# Greasy helix, charged strand: questions for an antibody at a mixed surface

How does one binder satisfy a surface that is oily on one side and positively charged on the other? That is the chemical problem here. The target is a DUF3291 domain-containing protein from Actinomycetes, and the binder is an antibody Fv, made of a VH and a VL chain.

Target sequence: MPGPVDPLDGPVVVSVTELLADHRRDLPGVVLKGLRMRMGWYAMPGAVGLWLWSLPAKGIGGSISVWASEDDLQRFVGLPHHVDIMKRYGTRSTVRSTKWCADKFEPNLVIERARIWITGRPT

Starting binder: VH: EVQLVESGGGLVQPGGSLRLSCAASGFNINIYAIHWVRQAPGKGLEWVASINTLFGKTYYADSVKGRFTISADTSKNTAYLQMNSLRAEDTAVYYCARGPLLTSITSGELAYWGQGTLVTVSS VL: DIQMTQSPSSLSASVGDRVTITCRASQSISDDLAWYQQKPGKAPKLLIYSFDSLQSGVPSRFSGSRSGTDFTLTISSLQPEDFATYYCQQIYDRRTTFGQGTKVEIK

Folding the sequences together gives this model.
């Protein structure tokens, strides 16, 4: 879903976050927290795009977020709601993330790289 | 304005103890992981320890486990490395560095480094 | 622990040369690799994160690529300020590890 920033030109920072719940029953709570965060997305400074995703059979959920700058990403990471999610589930899960920069926002390329990272765990 | 300043290095005898400090400014250490990385003279980089202050989780390299303790005082925005039972092979420049919170509590790219503090363990 | 093996250990090159440094992980580490430059007496400087993303302020002559567990740092046209030691770091595991380093020297 698009954020308040027009993504026409300029570089972006993409962040992919994955949470592997120790117990699958924790995944619905993570999803609900993600949906609550999505409700505030349209007012988030520097936000360009957001996708929420899950692999329920594996107990994995997460997000793909796109930002106009690194500073905007770091502001988001420090938000109380995001910190609260990390506090609640961080000791009962494995959290992994990646980020990269791109010269321009191209949703199809963002999704493709994110999908490769999410599913391209070593086989 | 992100800065990390190490202090507390010096000369110490084998079996001795020393406490290093990493004073952070321009960010709040309660939402970022802090790492200690050392470099023996003429040698490569070796990760030593990490702390995620949000979860209170700590991690150590096998070479220092049981002898070194990483901690943080969030009210002083400072991380510490308590080094006990020092050995000659612990002689190194010790750097503190900030990792991104979005990565797991044990890893992440280190964009911000201190200047380093020299620890010499003289036998 | 995941071992990171850099090659070569050192190389000699001239200004303008294309330089390639390789880092191989002992197991899959996904995209989770960073590259650092270090000059004598200085802290390491982050060049590349997530195997191919250029850190802000790093010249475009630096690039990174991946083939399976082999990661490559390329300097397309070596400059005088690029003579330094380069390290890779896996950031996949809780117990992060560095490669042994590659020293790039004047030929």
């Amino acid at each position: 879903m698009p954020g308040p920033v027009d993504p026409l030109d300029g570089p972006v920072v993409v962040s992919v976050t994955e949470l592997l719940a120790d117990h699958r029953r924790d995944l619905p709570g993570v999803v609900l927290k993600g949906l609550r965060m999505r409700m505030g997305w349209y007012a988030m400074p520097g936000a360009v795009g957001l996708w929420l995703w899950s692999l329920p059979a594996k107990g994995i959920g997460g997000s793909i977020s796109v930002w106009a700058s690194e500073d905007d990403l770091q502001r988001f990471v420090g938000l109380p709601h995001h910190v609260d999610i990390m506090k609640r589930y961080g000791t009962r899960s494995t959290v992994r993330s990646t980020k990269w920069c791109a010269d321009k926002f191209e949703p199809n390329l963002v999704i493709e790289r994110a999908r490769i990272w999410i599913t391209g765990r070593p086989t | 304005e992100v800065q990390l300043v190490e202090s507390g290095g010096g000369l110490v005898q084998p079996g001795g103890s020393l406490r290093l400090s990493c004073a952070a400014s321009g960010f709040n250490i309660n939402i970022y992981a802090i790492h200690w990385v050392r470099q023996a003279p003429g040698k490569g980089l070796e990760w030593v320890a990490s702390i995620n202050t949000l979860f209170g989780k700590t991690y150590y390299a096998d070479s220092v486990k049981g002898r070194f303790t990483i901690s943080a005082d969030t009210s002083k925005n400072t991380a510490y490395l308590q080094m006990n039972s020092l050995r000659a092979e612990d002689t190194a420049v010790y750097y503190c560095a900030r990792g991104p919170l979005l990565t797991s509590i044990t890893s992440g790219e280190l964009a911000y480094w201190g200047q380093g503090t020299l620890v010499t363990v003289s036998s | 622990d995941i071992q990171m093996t850099q090659s070569p250990s050192s190389l000699s090159a001239s200004v303008g040369d294309r330089v390639t440094i390789t880092c191989r992980a002992s197991q899959s580490i996904s995209d989770d690799l960073a590259w650092y430059q270090q000059k004598p007496g200085k802290a390491p400087k982050l060049l590349i994160y997530s195997f191919d993303s250029l850190q802000s302020g790093v010249p475009s002559r630096f690039s990174g690529s991946r083939s399976g567990t082999d990661f490559t740092l390329t300097i397309s046209s070596l400059q005088p300020e690029d003579f330094a030691t380069y390290y890779c770091q896996q950031i996949y595991d809780r117990r992060t590890t560095f490669g042994q380093g590659t020293k790039v020297e004047i030929k």

Residues are numbered sequentially along each chain. On the target, helices present Leu73, Val77, Val83 and Met86, with the polar Gln74 and His82 among them. Beside them, a strand from Ser93 to Cys101 carries Arg96 and Lys99, and Arg113 adds another positive charge. Oily side chains want oily partners, while the charges want acids or hydrogen bonds.

Everything below is computed, not measured: the structures are predicted, and the binding verdicts come from scoring their interfaces. The starting design has no confidently predicted pose. Each variant is compared with the reference, the best design so far.

## 1. VH Thr103 to Ile

Thr103 sits in CDR-H3. Is the Thr103 to Ile variant worse at binding the target than the reference?

Prediction: No, it is equivalent, and the reference stays as it was. The substitution trades a small polar side chain for a larger oily one. Neither version has a confidently placed interface, so no contact can explain the result.

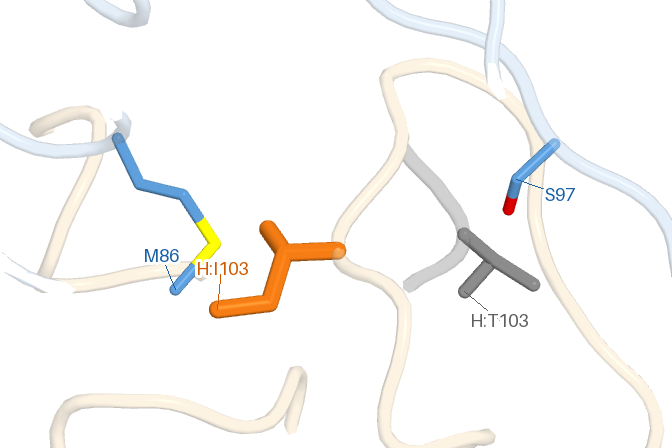
Close-up of VH Thr103 to Ile, with the old side chain gray, the new one orange, and target residues Met86 and Ser97 blue. Here and below, any dashes link polar atoms that lie close in one sampled model; the description keeps to bonds found in a majority of the models.

## 2. VH Glu109 to Lys with VL Tyr49 to Trp

Glu109 is in CDR-H3, and Tyr49 is a VL framework residue. If the binder carried both substitutions, would its binding to the target get stronger?

Prediction: No, it would weaken instead, so neither is kept. Again, there are no reliable contacts on either side of the comparison. One possible reason is charge: Lys109 replaces an acid with a base, facing a target surface that already holds lysines and arginines. The two substitutions arrive together, so their shares cannot be separated.

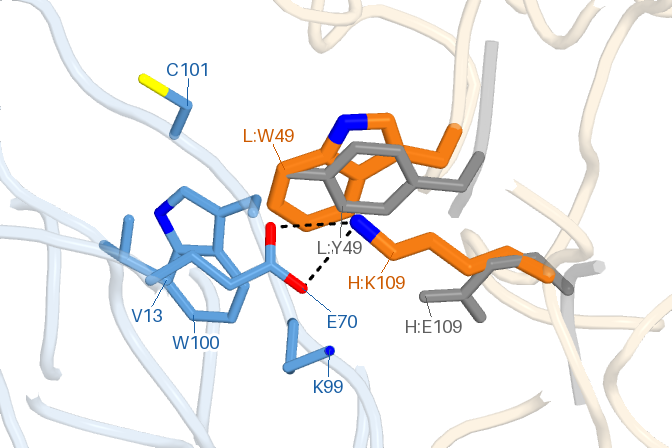
Close-up of VL Tyr49 to Trp and VH Glu109 to Lys, with target residues Val13, Glu70, Lys99, Trp100 and Cys101.

## 3. VH Leu102 to Gly and Ser104 to Ile, with VL Ser53 to Thr

The two VH positions lie in CDR-H3, and Ser53 lies in CDR-L2. Rank this triple variant against the reference: which binds the target more strongly?

Prediction: The reference binds more strongly and is retained. No confident pose shows what changes at the interface. Gly102 has no side chain to offer an oily surface, which may contribute, but three substitutions together leave the cause open.

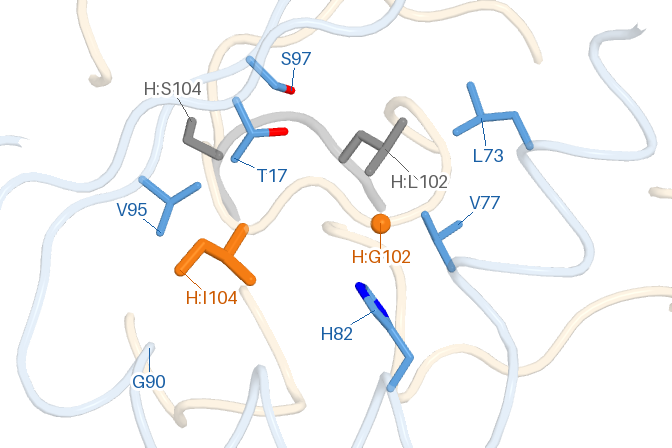
Close-up of VH Leu102 to Gly and Ser104 to Ile, with target residues Thr17, Leu73, Val77, His82, Gly90, Val95 and Ser97.

## 4. VH Leu102 to Phe with VL Asp52 to Leu

Here CDR-H3 gains an aromatic ring while CDR-L2 loses an acid. Is this variant worse at binding the target than the reference?

Prediction: Yes, it is worse, and both substitutions are dropped. The interface is still not confidently placed. Losing a negative charge near a positively charged target may cost something, but this pair cannot tell us whether Phe102, Leu52 or both are responsible.

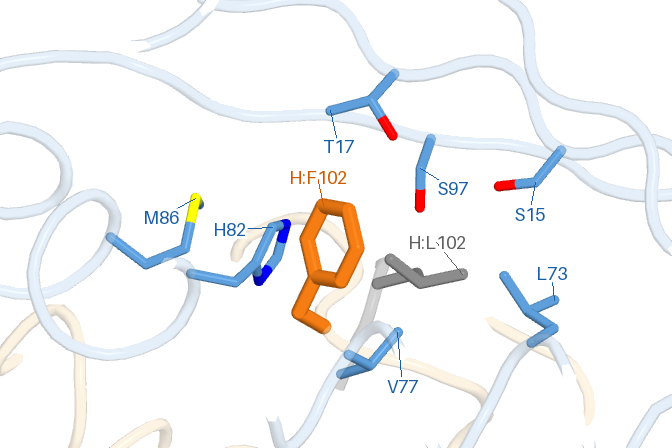
Close-up of VH Leu102 to Phe, with target residues Ser15, Thr17, Leu73, Val77, His82, Met86 and Ser97.

## 5. VH Ser104 to Glu with VL Ser30 to Tyr

Two small serines, one in CDR-H3 and one in CDR-L1, become larger side chains. If the binder carried both, would its binding to the target get stronger?

Prediction: Yes, it would get stronger, and both are carried forward. Contacts now appear where none could be trusted before. The Glu104 side chain hydrogen-bonds to the backbone of target Val95 and rests against that residue. The Tyr30 side chain does the same at target Gly120. Greater reach than serine is a likely reason, though the pair shares the credit.

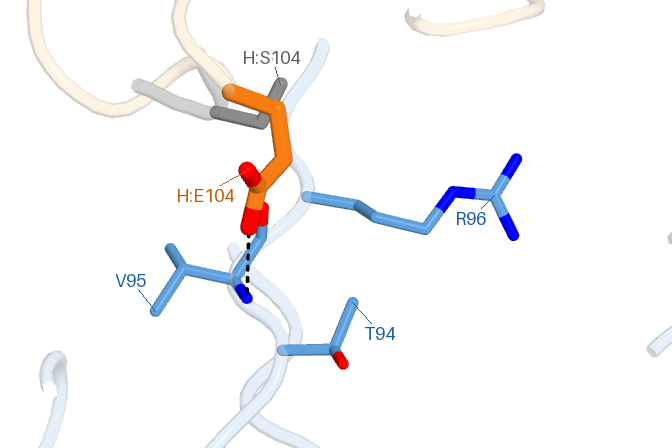
Close-up of VH Ser104 to Glu, with target residues Thr94, Val95 and Arg96.

## 6. VH Leu102 to Trp with VL Tyr30 to Asp

Rank this variant against the reference: which binds the target more strongly?

Prediction: The reference binds far more strongly, and it stays. In it, Leu102 of CDR-H3 nestles against target Val77, His82 and Met86, while its backbone hydrogen-bonds to Ser97. Tyr30 of CDR-L1 holds Gly120. In the variant, neither position has a confidently placed contact. Asp30 is smaller and charged, so it probably cannot replace the tyrosine's packing; how much Trp102 adds to the loss is unknown.

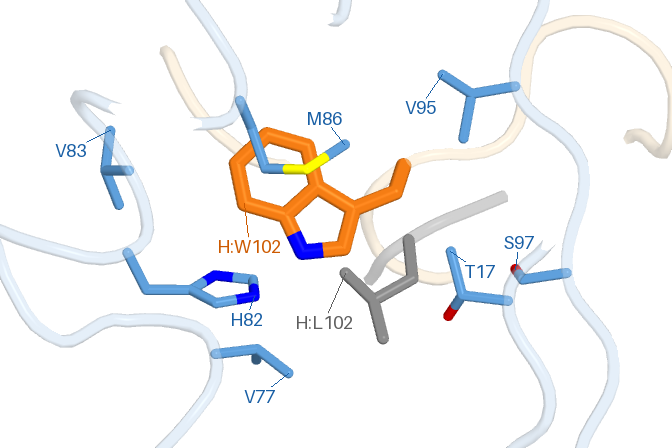
Close-up of VH Leu102 to Trp, with target residues Thr17, Val77, His82, Val83, Met86, Val95 and Ser97.

## 7. VH Leu101 to Phe with Leu102 to Phe

Two neighboring leucines in CDR-H3 both become phenylalanine. Is the variant worse at binding the target than the reference?

Prediction: No, it is better, and both phenylalanines are carried forward. Residue 101 previously touches target Gln74 and Val77; as Phe it meets Leu73 and Val77. Residue 102 keeps Val77, His82 and Met86 and adds Val83, although its backbone bond to Ser97 is no longer seen. Elsewhere, VH Ile105 now lies against Arg96, and VL Ser50 hydrogen-bonds to Thr98. The larger aromatic side chains probably cover more of the oily helix surface.

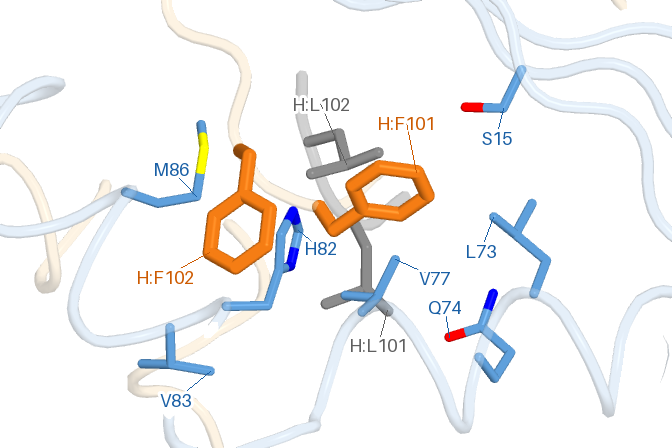
Close-up of VH Leu102 to Phe and Leu101 to Phe, with target residues Ser15, Leu73, Gln74, Val77, His82, Val83 and Met86.

## 8. VL Asp31 to Gln

This single substitution in CDR-L1 removes a negative charge. If the binder carried it, would its binding to the target get stronger?

Prediction: Yes, it would get stronger, and Gln31 joins the reference. Asp31 forms a salt bridge with target Arg113. Gln31 replaces it with a hydrogen bond and also packs against Arg113 and Trp117. VL Tyr92 gains a hydrogen bond to the backbone of Gly120, while VH Glu104 and Ile105 lose their packing on Val95 and Arg96. The longer, uncharged side chain perhaps gains enough packing to repay the lost salt bridge.

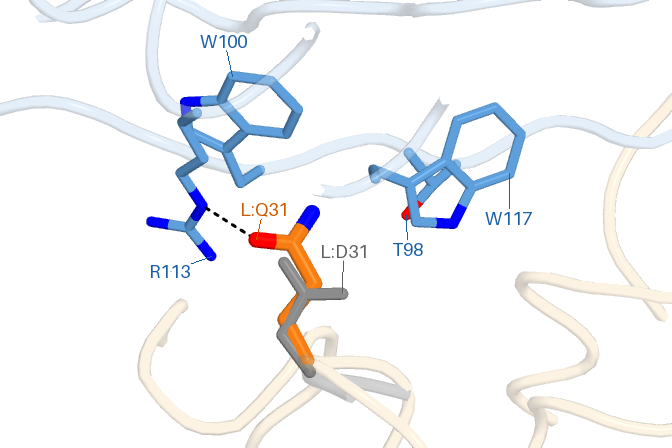
Close-up of VL Asp31 to Gln, with target residues Thr98, Trp100, Arg113 and Trp117.

## 9. VH Phe102 to Leu and Glu104 to Ser, with VL Gln31 to Asp

Three positions return to their starting residues. Rank the variant against the reference: which binds the target more strongly?

Prediction: The reference binds far more strongly and is kept. Phe102 packs against target Val77, His82, Val83 and Met86; Leu102 makes only marginal contact with Ser97. Glu104 loses its packing on Thr94 and a backbone-to-backbone hydrogen bond with Val95, though the Ser104 side chain still bonds to that backbone. Asp31 restores the salt bridge with Arg113. The smaller Leu102 plausibly gives up oily contact, but the three effects are not isolated.

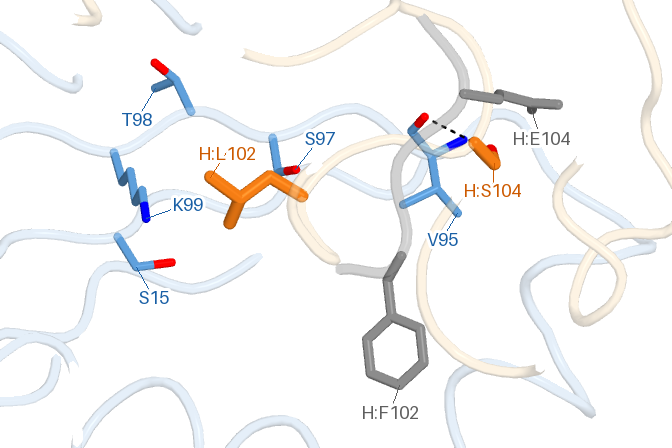
Close-up of VH Phe102 to Leu and Glu104 to Ser, the old binder laid onto the new pose, with target residues Ser15, Val95, Ser97, Thr98 and Lys99.

## 10. VH Phe55 to Gly

Phe55 sits in CDR-H2. Is the Phe55 to Gly variant worse at binding the target than the reference?

Prediction: Yes, it is worse, so Phe55 remains. The phenylalanine packs on target Met86, Gly90 and Val95, whereas Gly55 has only a fleeting contact with Thr91. Small gains appear elsewhere, including a hydrogen bond from VL Gln31 to Thr98, but they do not make up the difference. The likely reason is simple: glycine has no side chain to fill the space.

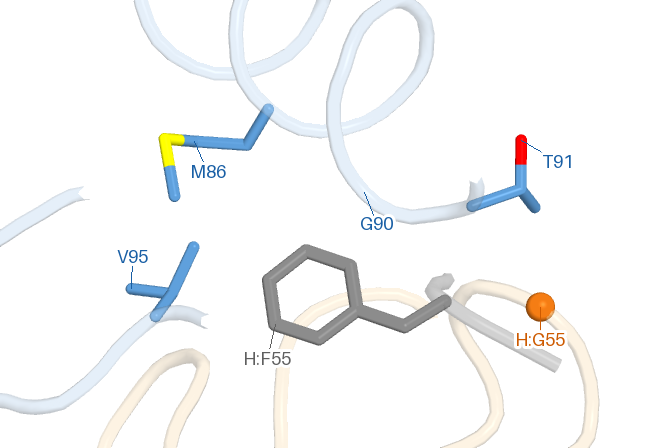
Close-up of VH Phe55 to Gly, with target residues Met86, Gly90, Thr91 and Val95.

## 11. VH Gly56 to Asp

One position along CDR-H2, glycine gains an acidic side chain. If the binder carried Asp56, would its binding to the target get stronger?

Prediction: No, binding would stay about the same, and the reference is unchanged. Gly56 has no steady contact with the target, and Asp56 only grazes Thr91. A charge without a settled partner probably has little to offer.

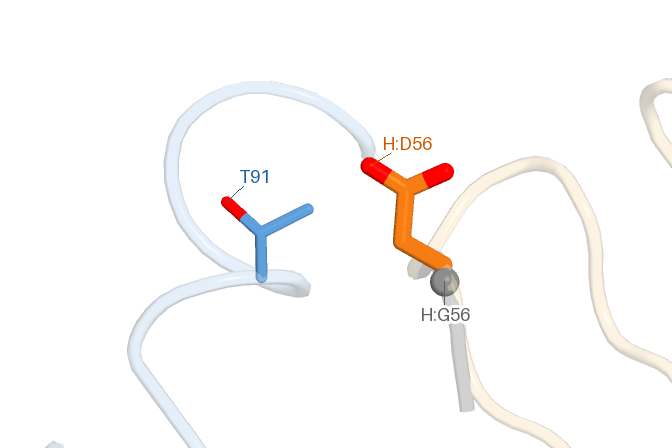
Close-up of VH Gly56 to Asp, with target residue Thr91.

## 12. VL Asp32 to Gly, Ser50 to Thr and Phe51 to Leu

The first lies in CDR-L1, the others in CDR-L2. Rank the triple variant against the reference: which binds the target more strongly?

Prediction: The variant appears stronger, and all three substitutions are carried forward. There are losses: Asp32's hydrogen bond to target Trp117 goes, as do Gln31's contacts with Arg113 and Trp117. Residue 50 gives up its bond to Thr98 but keeps those to the Lys99 backbone and, through its own backbone, to Arg113. As Thr, it also packs on Lys99 and Trp100, perhaps helped by its extra methyl group. Residue 51 touches Arg113 only lightly either way. The gain belongs to the trio.

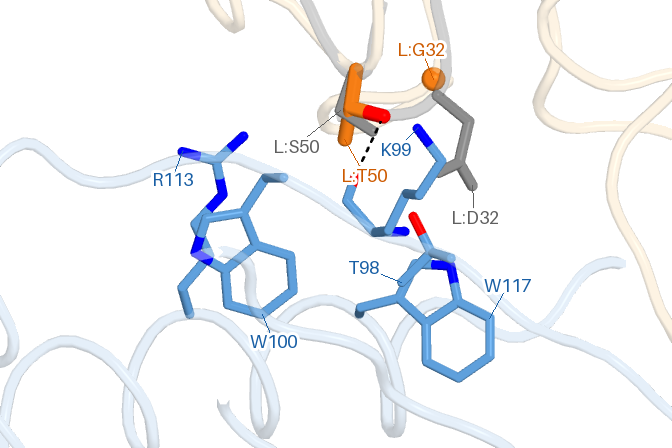
Close-up of VL Ser50 to Thr and Asp32 to Gly, with target residues Thr98, Lys99, Trp100, Arg113 and Trp117.

## 13. VH Arg98 to Lys and Phe102 to Leu, with VL Asp52 to Lys

Two CDR-H3 substitutions join a charge reversal in CDR-L2. Is this variant worse at binding the target than the reference?

Prediction: Yes, it is far worse, and none of the three is kept. In the reference, Arg98 lightly touches target Gln74, Phe102 packs on Val77, His82 and Met86, and Asp52 forms a salt bridge with Arg113. The variant has no confident pose, so these contacts have no visible replacement. Lys52 would bring positive charge toward Arg113, a probable source of repulsion, but the blame stays shared.

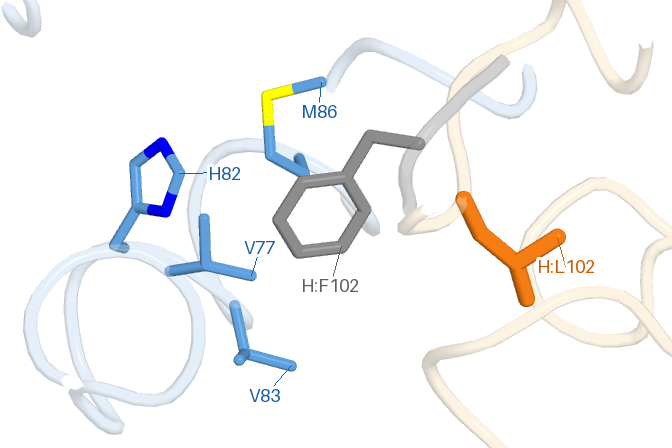
Close-up of VH Phe102 to Leu, the variant laid onto the earlier design's pose, with target residues Val77, His82, Val83 and Met86.

## 14. VH Asn28 to Thr

Asn28 belongs to CDR-H1. If the binder carried Thr28, would its binding to the target get stronger?

Prediction: No, binding would stay about the same, and Asn28 stays. Neither residue makes steady contact with the target, which fits the flat result. VH Thr103 does gain packing on Arg96, without a visible benefit.

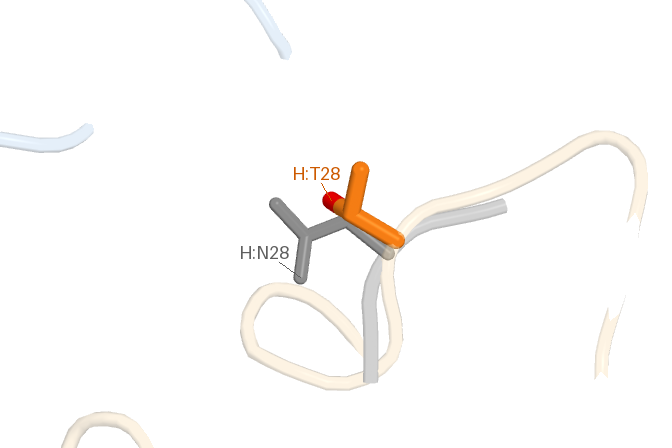
Close-up of VH Asn28 to Thr, where no target residue is close enough to be drawn.

## What this target wants from a binder

The overall best is the variant from question 12, predicted to bind far better than the starting design and now with a confident modelled interface.

Final binder: VH: EVQLVESGGGLVQPGGSLRLSCAASGFNINIYAIHWVRQAPGKGLEWVASINTLFGKTYYADSVKGRFTISADTSKNTAYLQMNSLRAEDTAVYYCARGPFFTEITSGELAYWGQGTLVTVSS VL: DIQMTQSPSSLSASVGDRVTITCRASQSIYQGLAWYQQKPGKAPKLLIYTLDSLQSGVPSRFSGSRSGTDFTLTISSLQPEDFATYYCQQIYDRRTTFGQGTKVEIK

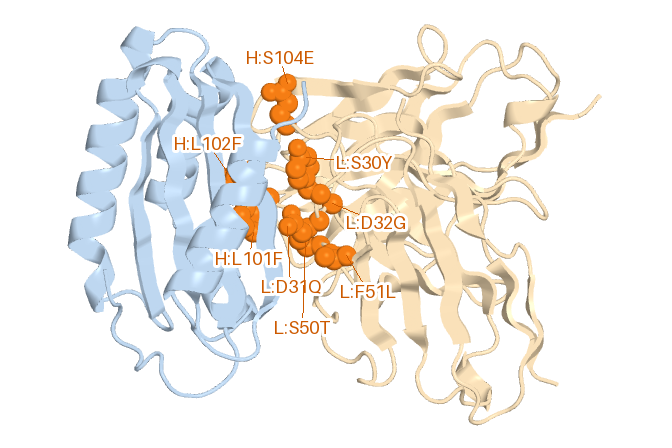
The whole final complex, with the target pale blue, the binder pale orange, and side chains that differ from the start shown as orange spheres.

For the oily helix, the predictions favor aromatic side chains at VH 101, 102 and 55. Position 55 gives the cleanest lesson, because Phe55 to Gly is tested alone. At 102, returning to Leu accompanies two large predicted losses, and Gly and Trp also sit in losing variants, always with other substitutions. Phe102 itself is in a losing pair early on, so its benefit is clearest alongside Phe101.

For the strand, the predictions favor Glu at VH 104, beside Thr94 and Val95, and an acid at VH 109, where Glu pairs with Lys99. In VL, they favor Asp52 for its salt bridge with Arg113, Thr50 against Lys99 and Trp100, and Tyr30 at Gly120. Most of this evidence comes from combined substitutions. Gln31 improves on Asp31 when tested alone, yet its contacts fade in the final design, so its lasting role is uncertain.

What to avoid? The predictions advise against emptying the Phe55 position, and they caution against placing positive charge at VH 109 or VL 52, near Lys99 and Arg113. VH 28, 56 and 103 tolerate the single changes tried, so they look like poor places to seek large gains.